The binder covers a largely nonpolar patch on a VOC family protein from an unclassified Saccharopolyspora. The patch runs across several strands, a loop and the end of the chain shown, offering methionines, prolines and a cysteine, with a glutamate alongside. All structures and binding effects described here come from computation, not experiment.

Target sequence: MRMIFVNLPVEDVRKSRAFFTELGFEFDDEHSDERTACLVLERNIFAMLLEHDRFRDFINGDLADPADTEVLNCITVDTREEVDALVAKAIAAGGEAWKPSSEMGPMYGGSFRDPDGHVWELMHPGG

Starting nanobody (VHH): EVQLVESGGGVVQPGGSLRLSCAASGSTSNVIFMAWYRQAPGKQRELVALIFIGGVTKSADSVKGRFTISRVNAKDTVYLQMNSLRPEDTALYYCYMLQRARGGWAGYWGQGTLVTVSS

Predicted complex (target, then binder):
């Protein structure tokens, strides 16, 4: 089975760990250190949160401007209530609202920016 | 724009089988999932089964083990194989598609195909 590791630059790994822990996510400590946090989204689906100097070690060129939007990280959730709860927790933990909640037939969606400006979308497909 | 056309409905005896088809046409790129819903007389429309672009499926408890949703990648066609049909499965069955679209998301419904299970 194939895995994905989405590498994202963050300013402060400790701040990012606190943020996602407050939302109820877990980290893989075996693949984390002082400047790297392995956020577990699902079995075989990870976000590697890397402090800027660590992220620069892996790239050619410069970091992208965090004010610009390059990636939308969309994850599914089990209930409509969970969509609203995660957005509220994100805002309370230091993130920002991004787009208003949306309803498209049976689908319900929400979104937020984390403290580093990365966009996270939450999608309940219905049922 | 997307159009969904359902087919395969009909009258069948209890214990019988039917296969519903939903053919999608138009701008069918960026599909996230397709689904079957049903609406019995006097009831709200309810999810029967859905299939995500990656092939992961979800089914309602009431049809689990009897109905199977599947997708043919080459034609943007989704099927609902309905086995061991019961009178309570009588309903108008609708195809639904969600895709990424300008401004976020777009959802589309078909017009429905009638399934009647009776002696």
């Amino acid at each position: 089975m194939r895995m994905i590791f989405v590498n994202l630059p963050v300013e402060d790994v400790r701040k990012s760990r606190a943020f996602f822990t407050e939302l109820g996510f877990e980290f893989d400590d075996e693949h984390s250190d002082e400047r790297t946090a392995c956020l577990v989204l699902e079995r075989n689906i990870f976000a590697m949160l890397l402090e800027h100097d660590r992220f620069r070690d892996f790239i050619n060129g410069d970091l992208a401007d965090p004010a610009d939007t390059e990636v939308l990280n969309c994850i599914t959730v089990d209930t409509r209530e969970e969509v609203d709860a995660l957005v509220a927790k994100a805002i309370a933990a230091g993130g920002e609202a991004w787009k208003p909640s949306s309803e498209m037939g049976p689908m319900y969606g929400g979104s937020f920016r984390d403290p580093d400006g990365h966009v996270w979308e939450l999608m309940h497909p219905g049922g | 724009e997307v159009q969904l056309v359902e087919s395969g409905g009909g009258v069948v005896q209890p214990g019988g089988s039917l296969r519903l088809s939903c053919a999608a046409s138009g701008s069918t790129s960026n599909v996230i999932f397709m689904a079957w819903y049903r609406q019995a007389p006097g009831k709200q429309r309810e999810l029967v089964a859905l299939i995500f672009i990656g092939g992961v499926t979800k089914s309602a408890d009431s049809v689990k083990g009897r109905f199977t949703i599947s997708r043919v990648n080459a034609k943007d066609t989704v099927y609902l194989q309905m086995n061991s049909l019961r009178p309570e499965d009588t309903a108008l069955y609708y195809c639904y598609m969600l895709q990424r679209a300008r401004g976020g998301w777009a959802g589309y419904w078909g017009q429905g195909t009638l399934v009647t299970v009776s002696s």

In the starting design, binder Phe33 in CDR1 and Leu50 and Phe52 in CDR2 gather around target Pro125. From CDR3, Tyr96 hydrogen-bonds to the backbone of target Met104, Leu98 and Trp105 lie against target methionines, and Arg100 forms a salt bridge with target Glu121. Every replacement below is in the binder.

## Variant 1: positions 33, 50 and 52

Phe33→Tyr, Leu50→Met and Phe52→Trp together are predicted to improve binding over the starting design. Tyr33 gives up target Met123 but gains a hydrogen bond to the backbone of target Pro125. The larger Trp52 reaches that methionine while keeping target Thr76 and Pro125, and Met50 touches the proline as leucine did. Broader aromatic coverage may help, though no replacement is tested alone. This variant becomes the running best.

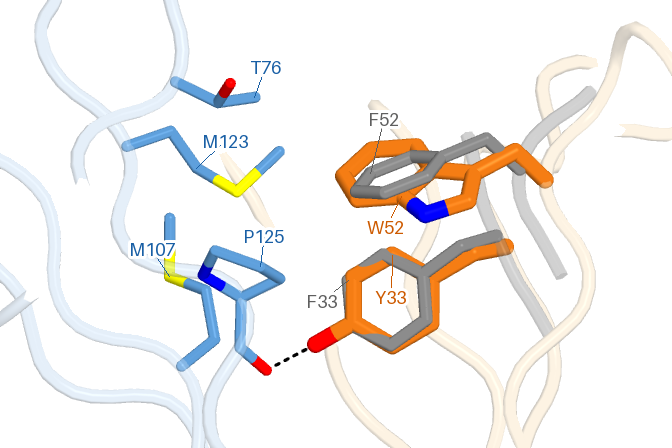
Phe52→Trp and Phe33→Tyr, with old side chains in gray, new ones in orange, and target Thr76, Met107, Met123 and Pro125 in blue. Dashes in these pictures mark polar contacts in a single prediction; the discussion ignores those that don't recur across predictions.

## Variant 2: positions 33 and 107

Tyr33→Phe with Gly107→Met is expected to enhance affinity. The restored Phe33 stays against target Pro125 without the hydrogen bond. Where glycine only grazed target Met104, binder Met107 rests on both that residue and target Gly105, and binder Leu98 also gains contact with Met104. The added nonpolar contact plausibly outweighs the lost bond. Both replacements carry forward into the running best.

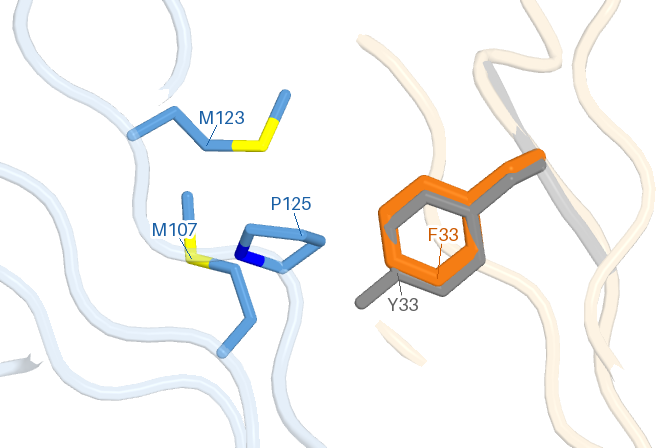
Tyr33→Phe beside target Met107, Met123 and Pro125.

## Variant 3: positions 96 and 98

Tyr96→Phe with Leu98→Ala is far inferior by the score, so variant 2 remains the running best. Phe96 touches target Pro106 and Met107 but has no hydroxyl to bond with the backbone of target Met104. Ala98 keeps target Met107 and loses Met104 and Met123. Elsewhere, binder Phe33 and Met107 pick up target Met107, while Trp105 leaves target Cys74. The missing bond and the thinner packing could both contribute.

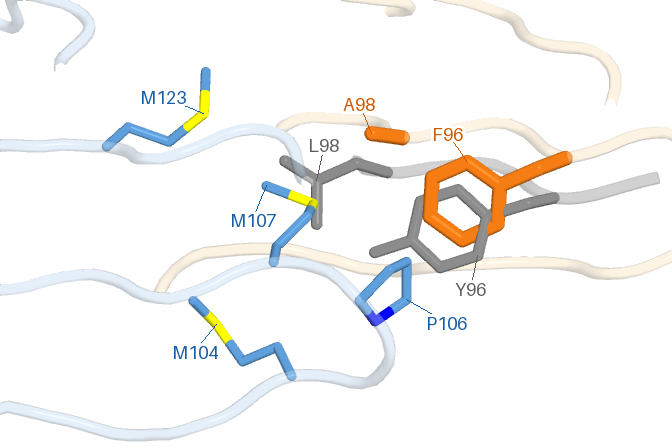
Tyr96→Phe and Leu98→Ala with target Met104, Pro106, Met107 and Met123.

## Variant 4: positions 96 and 98

For Tyr96→Leu and Leu98→Phe, the predicted effect is strongly negative. Leu96 still meets target Pro106, but the hydrogen bond is gone. Phe98 loses target Met104, and binder Trp105 loses target Met123. A new contact from binder Met107 to target Pro106 does not appear to compensate. Hydrophobic character alone seems insufficient at this pair of positions.

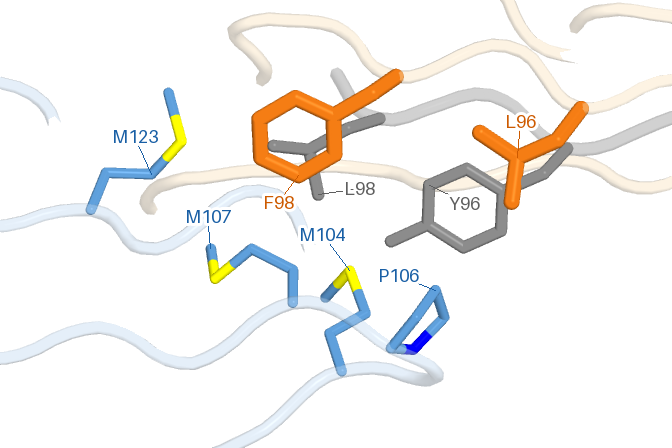
Leu98→Phe and Tyr96→Leu near target Met104, Pro106, Met107 and Met123.

## Variant 5: positions 103, 106 and 107

Gly103→Ser, Ala106→Leu and Met107→Leu are predicted to impair binding severely. In the running best, Gly103 only brushes target Lys99 and Ala106 only brushes target Met104, while binder Met107 lies on target Met104 and Gly105. The variant cannot be placed reliably on the target, so its contacts are unknown. The small residues may matter for the shape of CDR3, or branched leucine may fit less well than flexible methionine.

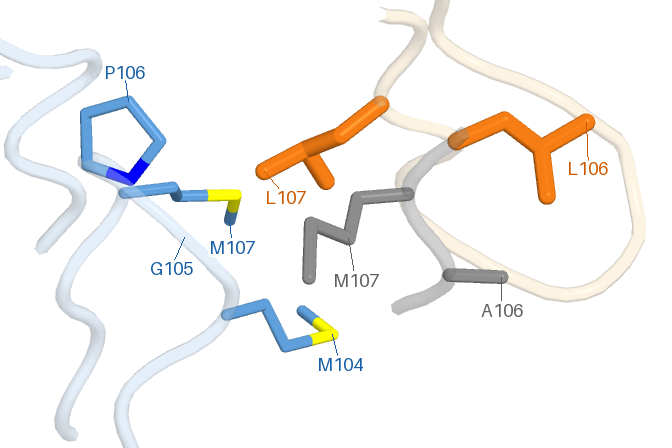
Met107→Leu and Ala106→Leu with target Met104, Gly105, Pro106 and Met107.

## Variant 6: positions 96 and 98

The pair Tyr96→Ser and Leu98→Tyr is predicted to be highly deleterious. No dependable bound structure emerges, leaving only the old contacts to reason from. Serine keeps a hydroxyl but is probably too short to reach the backbone of target Met104 as tyrosine does. Tyr98 would bring a bulky, polar-tipped ring to the target methionines that surround leucine.

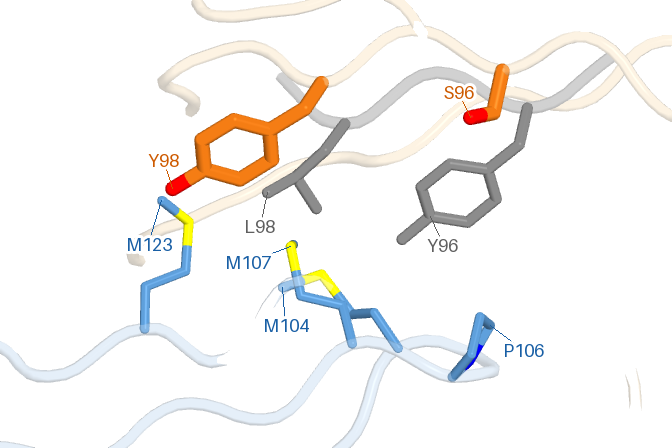
Leu98→Tyr and Tyr96→Ser beside target Met104, Pro106, Met107 and Met123.

## Variant 7: positions 100 and 107

Arg100→Phe and Met107→Ile are expected to reduce affinity sharply, and the binding geometry becomes uncertain. Phenylalanine cannot reproduce the salt bridge to target Glu121 and could leave that carboxylate without a partner. Isoleucine, shorter than methionine and branched near the backbone, may also struggle to cover target Met104 and Gly105.

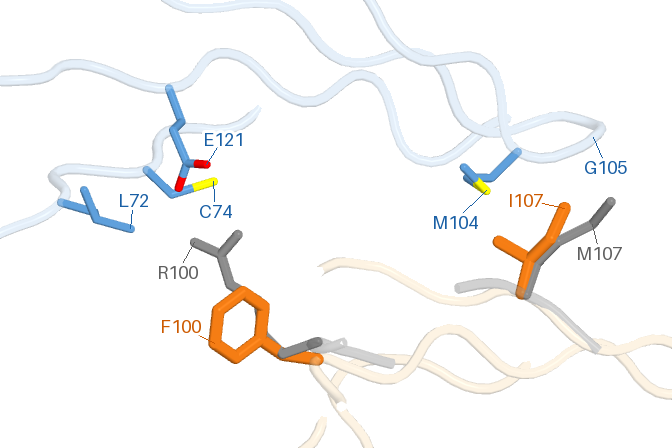
Met107→Ile and Arg100→Phe, laid onto the earlier design's pose, with target Leu72, Cys74, Met104, Gly105 and Glu121.

## Variant 8: positions 33 and 96

Combining Phe33→Tyr with Tyr96→Phe gives a design far inferior to the running best by the score. It has no trustworthy placement, although the chemistry amounts to adding one hydroxyl and removing another. Tyr33 is accommodated beside target Pro125 in variant 1, so suspicion falls on the loss of the bond from Tyr96 to target Met104. That remains an inference, because the backgrounds differ.

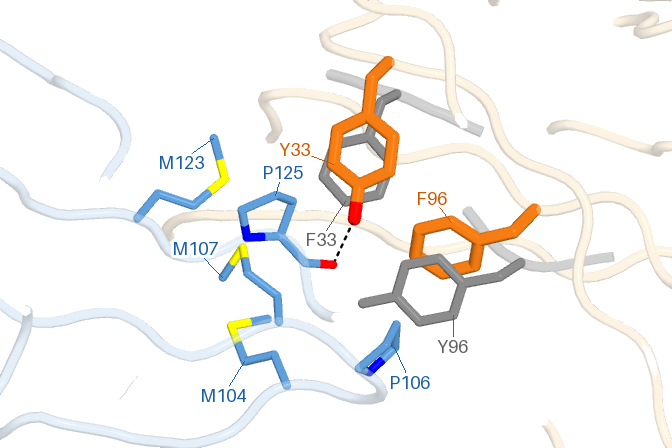
Tyr96→Phe and Phe33→Tyr among target Met104, Pro106, Met107, Met123 and Pro125.

## Variant 9: positions 96 and 105

Tyr96→Ile with Trp105→Gln has a large negative predicted effect. In the running best, Trp105 spreads its indole over target Cys74, Met107 and Met123, sulfur-containing side chains that generally pair well with aromatic rings. The new contacts cannot be assigned, but smaller, polar glutamine probably covers this patch poorly, and the Ile96 side chain cannot donate a hydrogen bond.

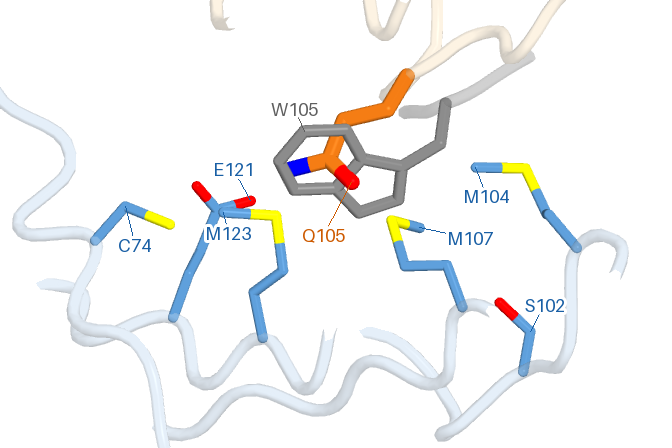
Trp105→Gln with target Cys74, Ser102, Met104, Met107, Glu121 and Met123.

## Variant 10: positions 96 and 105

Tyr96→Glu and Trp105→Arg are predicted to impair binding greatly, and the modelled complex is unreliable. Charged groups replace rings that lie on target Pro106 and on the cysteine and methionine patch. Burying charge there would probably cost favorable interactions with water, even with target Glu121 near the new arginine.

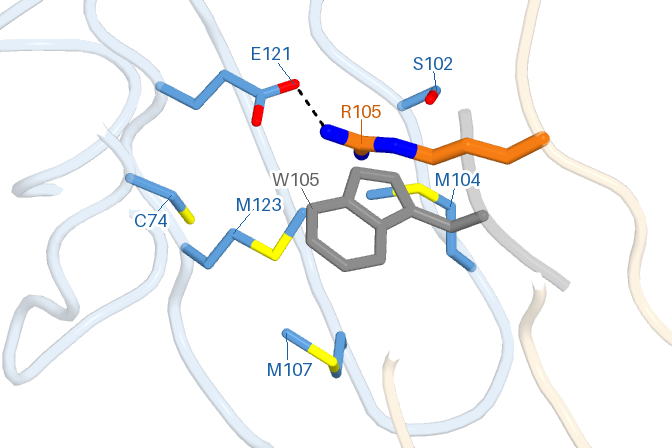
Trp105→Arg near target Cys74, Ser102, Met104, Met107, Glu121 and Met123.

## Variant 11: positions 50, 96 and 98

Together, Met50→Leu, Tyr96→Phe and Leu98→Phe are predicted to be strongly deleterious. Leu50 keeps target Pro125, and Phe96 keeps target Pro106. Target Met104, however, loses both the hydrogen bond from position 96 and the packing from position 98. Binder Tyr37 gains a bond to the backbone of target Pro125, which apparently does not make up the difference.

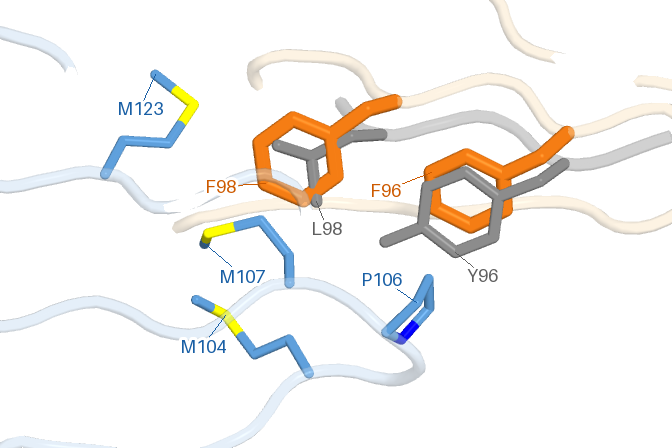
Leu98→Phe and Tyr96→Phe with target Met104, Pro106, Met107 and Met123.

## Variant 12: positions 98, 103 and 105

Leu98→Ile, Gly103→Val and Trp105→Phe are expected to reduce affinity substantially. With no credible bound arrangement, new contacts cannot explain the result. Positions 98 and 105 both meet target Met107 and Met123 in the running best, so altered branching and a smaller ring may spoil a shared fit. Valine could also restrict the loop where glycine lets it bend.

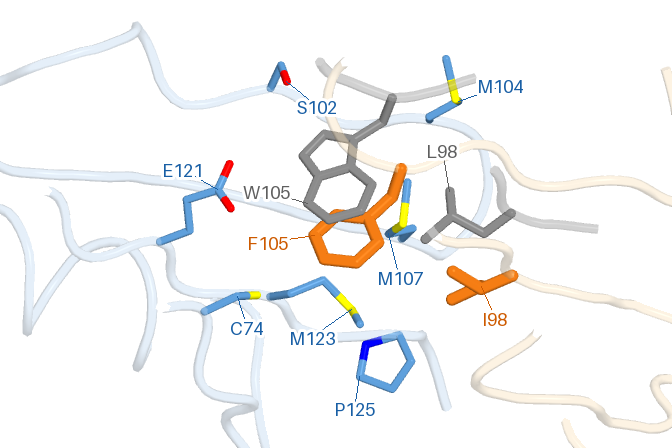
Trp105→Phe and Leu98→Ile amid target Cys74, Ser102, Met104, Met107, Glu121, Met123 and Pro125.

## Variant 13: positions 98 and 103

By the score, Leu98→Phe with Gly103→Val is far inferior to the running best. Phe98 touches the same target methionines as leucine, but binder Trp105 loses target Met123. Val103 makes no lasting contact where glycine skimmed target Lys99. These modest differences do not fully explain so large a drop; crowding or loop strain may contribute.

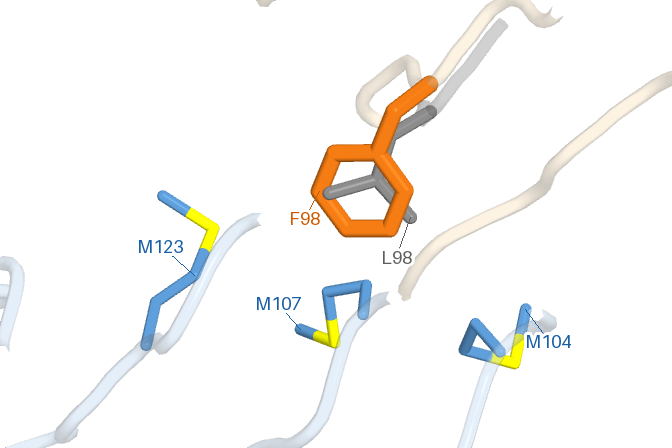
Leu98→Phe beside target Met104, Met107 and Met123.

## Variant 14: positions 33 and 107

The predicted effect of Phe33→Tyr with Met107→Thr is negative, though less severe than that of the preceding variant. Tyr33 touches target Pro125 without a hydrogen bond, and Thr107 keeps target Met104 but loses Gly105. The hydrogen bond from binder Tyr96 moves from the backbone of target Met104 to that of Pro125. Binder Leu98 likewise trades that methionine for the proline, which binder Met50 no longer touches. This suggests a shift into a less favorable fit, and variant 2 stays the running best.

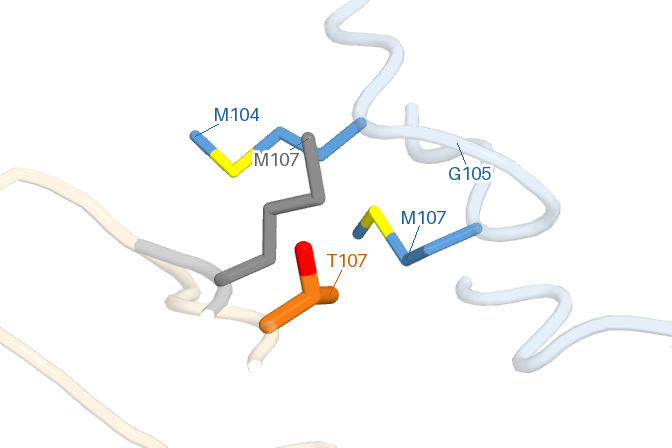
Binder Met107→Thr with target Met104, Gly105 and Met107.

## Variant 15: positions 96, 98 and 100

Tyr96→Val, Leu98→Val and Arg100→Leu are predicted to impair binding heavily, leaving the binder's position in doubt. The new side chains can supply neither the hydrogen bond to target Met104 nor the salt bridge to target Glu121. Val98 also has less reach toward the target methionines, and any of these losses could matter.

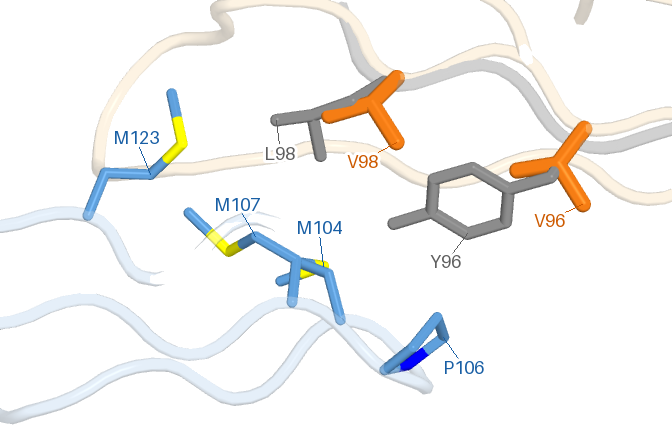
Leu98→Val and Tyr96→Val, superimposed on the earlier design's pose, with target Met104, Pro106, Met107 and Met123.

## Variant 16: positions 32, 33 and 98

The set Ile32→Phe, Phe33→Ala and Leu98→Val is predicted to be severely deleterious. It adds bulk where Ile32 scarcely meets target Met123, while trimming the ring on target Pro125 and the leucine among the target methionines. No reliable complex results, but bulk at the margin seems a poor substitute for established packing.

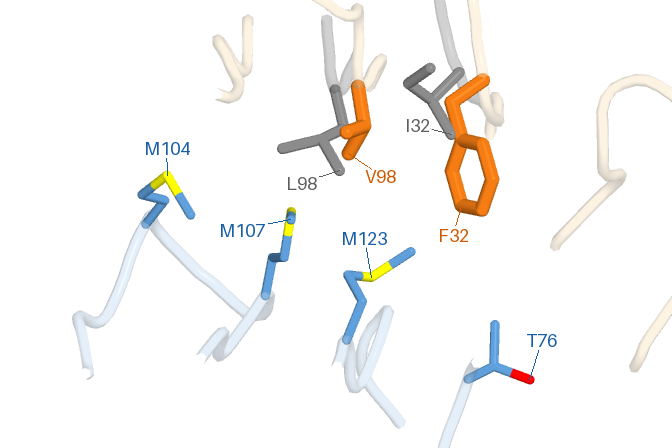
Leu98→Val and Ile32→Phe near target Thr76, Met104, Met107 and Met123.

## Variant 17: positions 50, 52 and 100

Met50→Trp, Trp52→Met and Arg100→Gly are expected to reduce affinity greatly, and the interface cannot be modelled with confidence. The CDR2 exchange takes the indole from a position spanning target Thr76, Met123 and Pro125 to one that meets only the proline. Gly100 removes the charge paired with target Glu121 and may loosen CDR3. These effects cannot be separated.

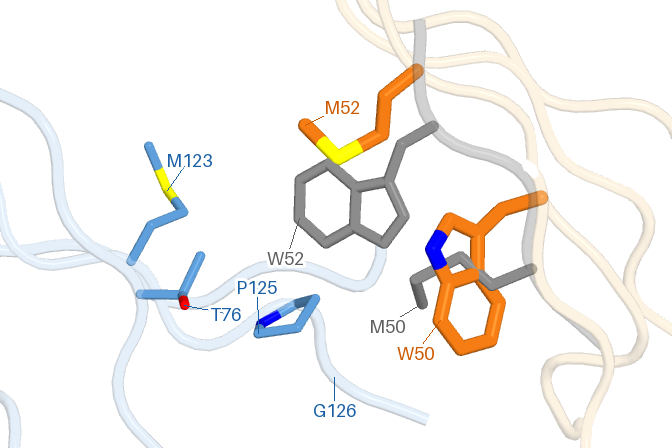
Trp52→Met and Met50→Trp with target Thr76, Met123, Pro125 and Gly126.

## Variant 18: positions 52, 100 and 106

With Trp52→Ala, Arg100→Lys and Ala106→Val, the predicted effect is strongly negative, and the bound orientation is unresolved. Alanine lacks the ring that covers target Thr76, Met123 and Pro125. Lysine keeps a positive charge for target Glu121 but changes its geometry, and Val106 adds bulk near target Met104. Keeping the charge does not rescue this combination, though lysine alone is untested.

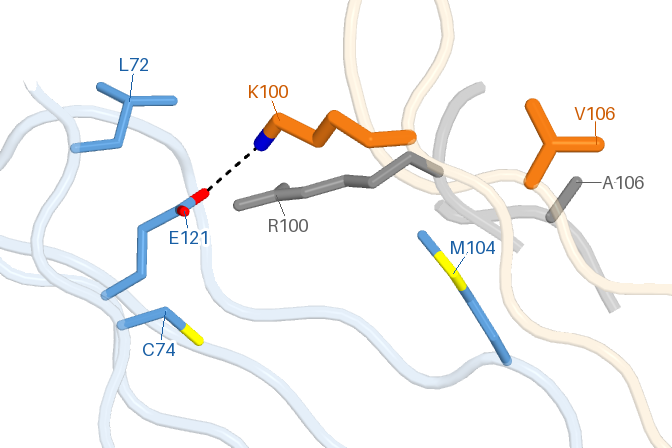
Arg100→Lys and Ala106→Val beside target Leu72, Cys74, Met104 and Glu121.

## The resulting design

Variant 2 is the best overall. It is far superior to the starting design by the score, and its interface is predicted with confidence. Because position 33 returns to phenylalanine, its net replacements are Leu50→Met, Phe52→Trp and Gly107→Met.

Final sequence: EVQLVESGGGVVQPGGSLRLSCAASGSTSNVIFMAWYRQAPGKQRELVAMIWIGGVTKSADSVKGRFTISRVNAKDTVYLQMNSLRPEDTALYYCYMLQRARGGWAMYWGQGTLVTVSS

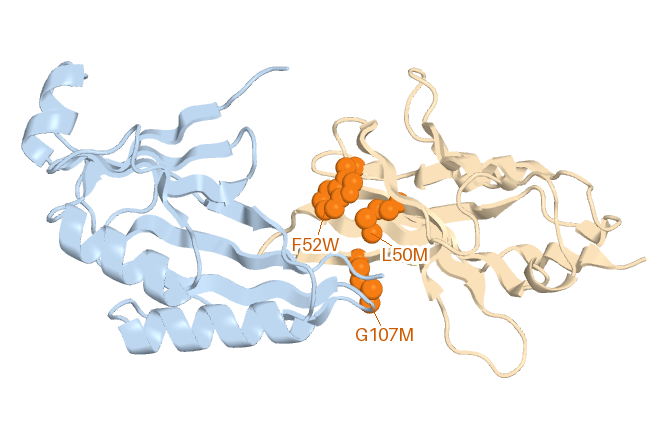
The whole final complex, with the target in pale blue, the binder in pale orange, and side chains that differ from the start as orange spheres.

## What this target wants

The predictions favor closely fitted nonpolar packing supported by specific polar contacts. In CDR3, that means Tyr96, with its ring on target Pro106 and its hydroxyl at the backbone of target Met104, and Arg100, paired with target Glu121. Binder Leu98 fits among target Met104, Met107 and Met123, while Trp105 provides a broad aromatic face for target Cys74, Met107 and Met123. A long, flexible methionine at binder position 107 extends the coverage over target Met104 and Gly105.

Around target Pro125, the favored combination is binder Phe33, Met50 and the large ring of Trp52. The framework contributes too, with Tyr37 and Trp109 on target Pro106 and Leu47 on target Gly127, although these positions are never varied.

The predictions disfavor combinations that remove the binder's Tyr96 hydroxyl, reshape Leu98, replace Arg100, Trp52 or Trp105, shorten Met107, or enlarge Gly103 or Ala106. Since every variant changes several residues, each positional preference is an inference. Taken together, they favor preserving the CDR3 core, even against conservative replacements, and adding nonpolar contact beside it at positions 52 and 107.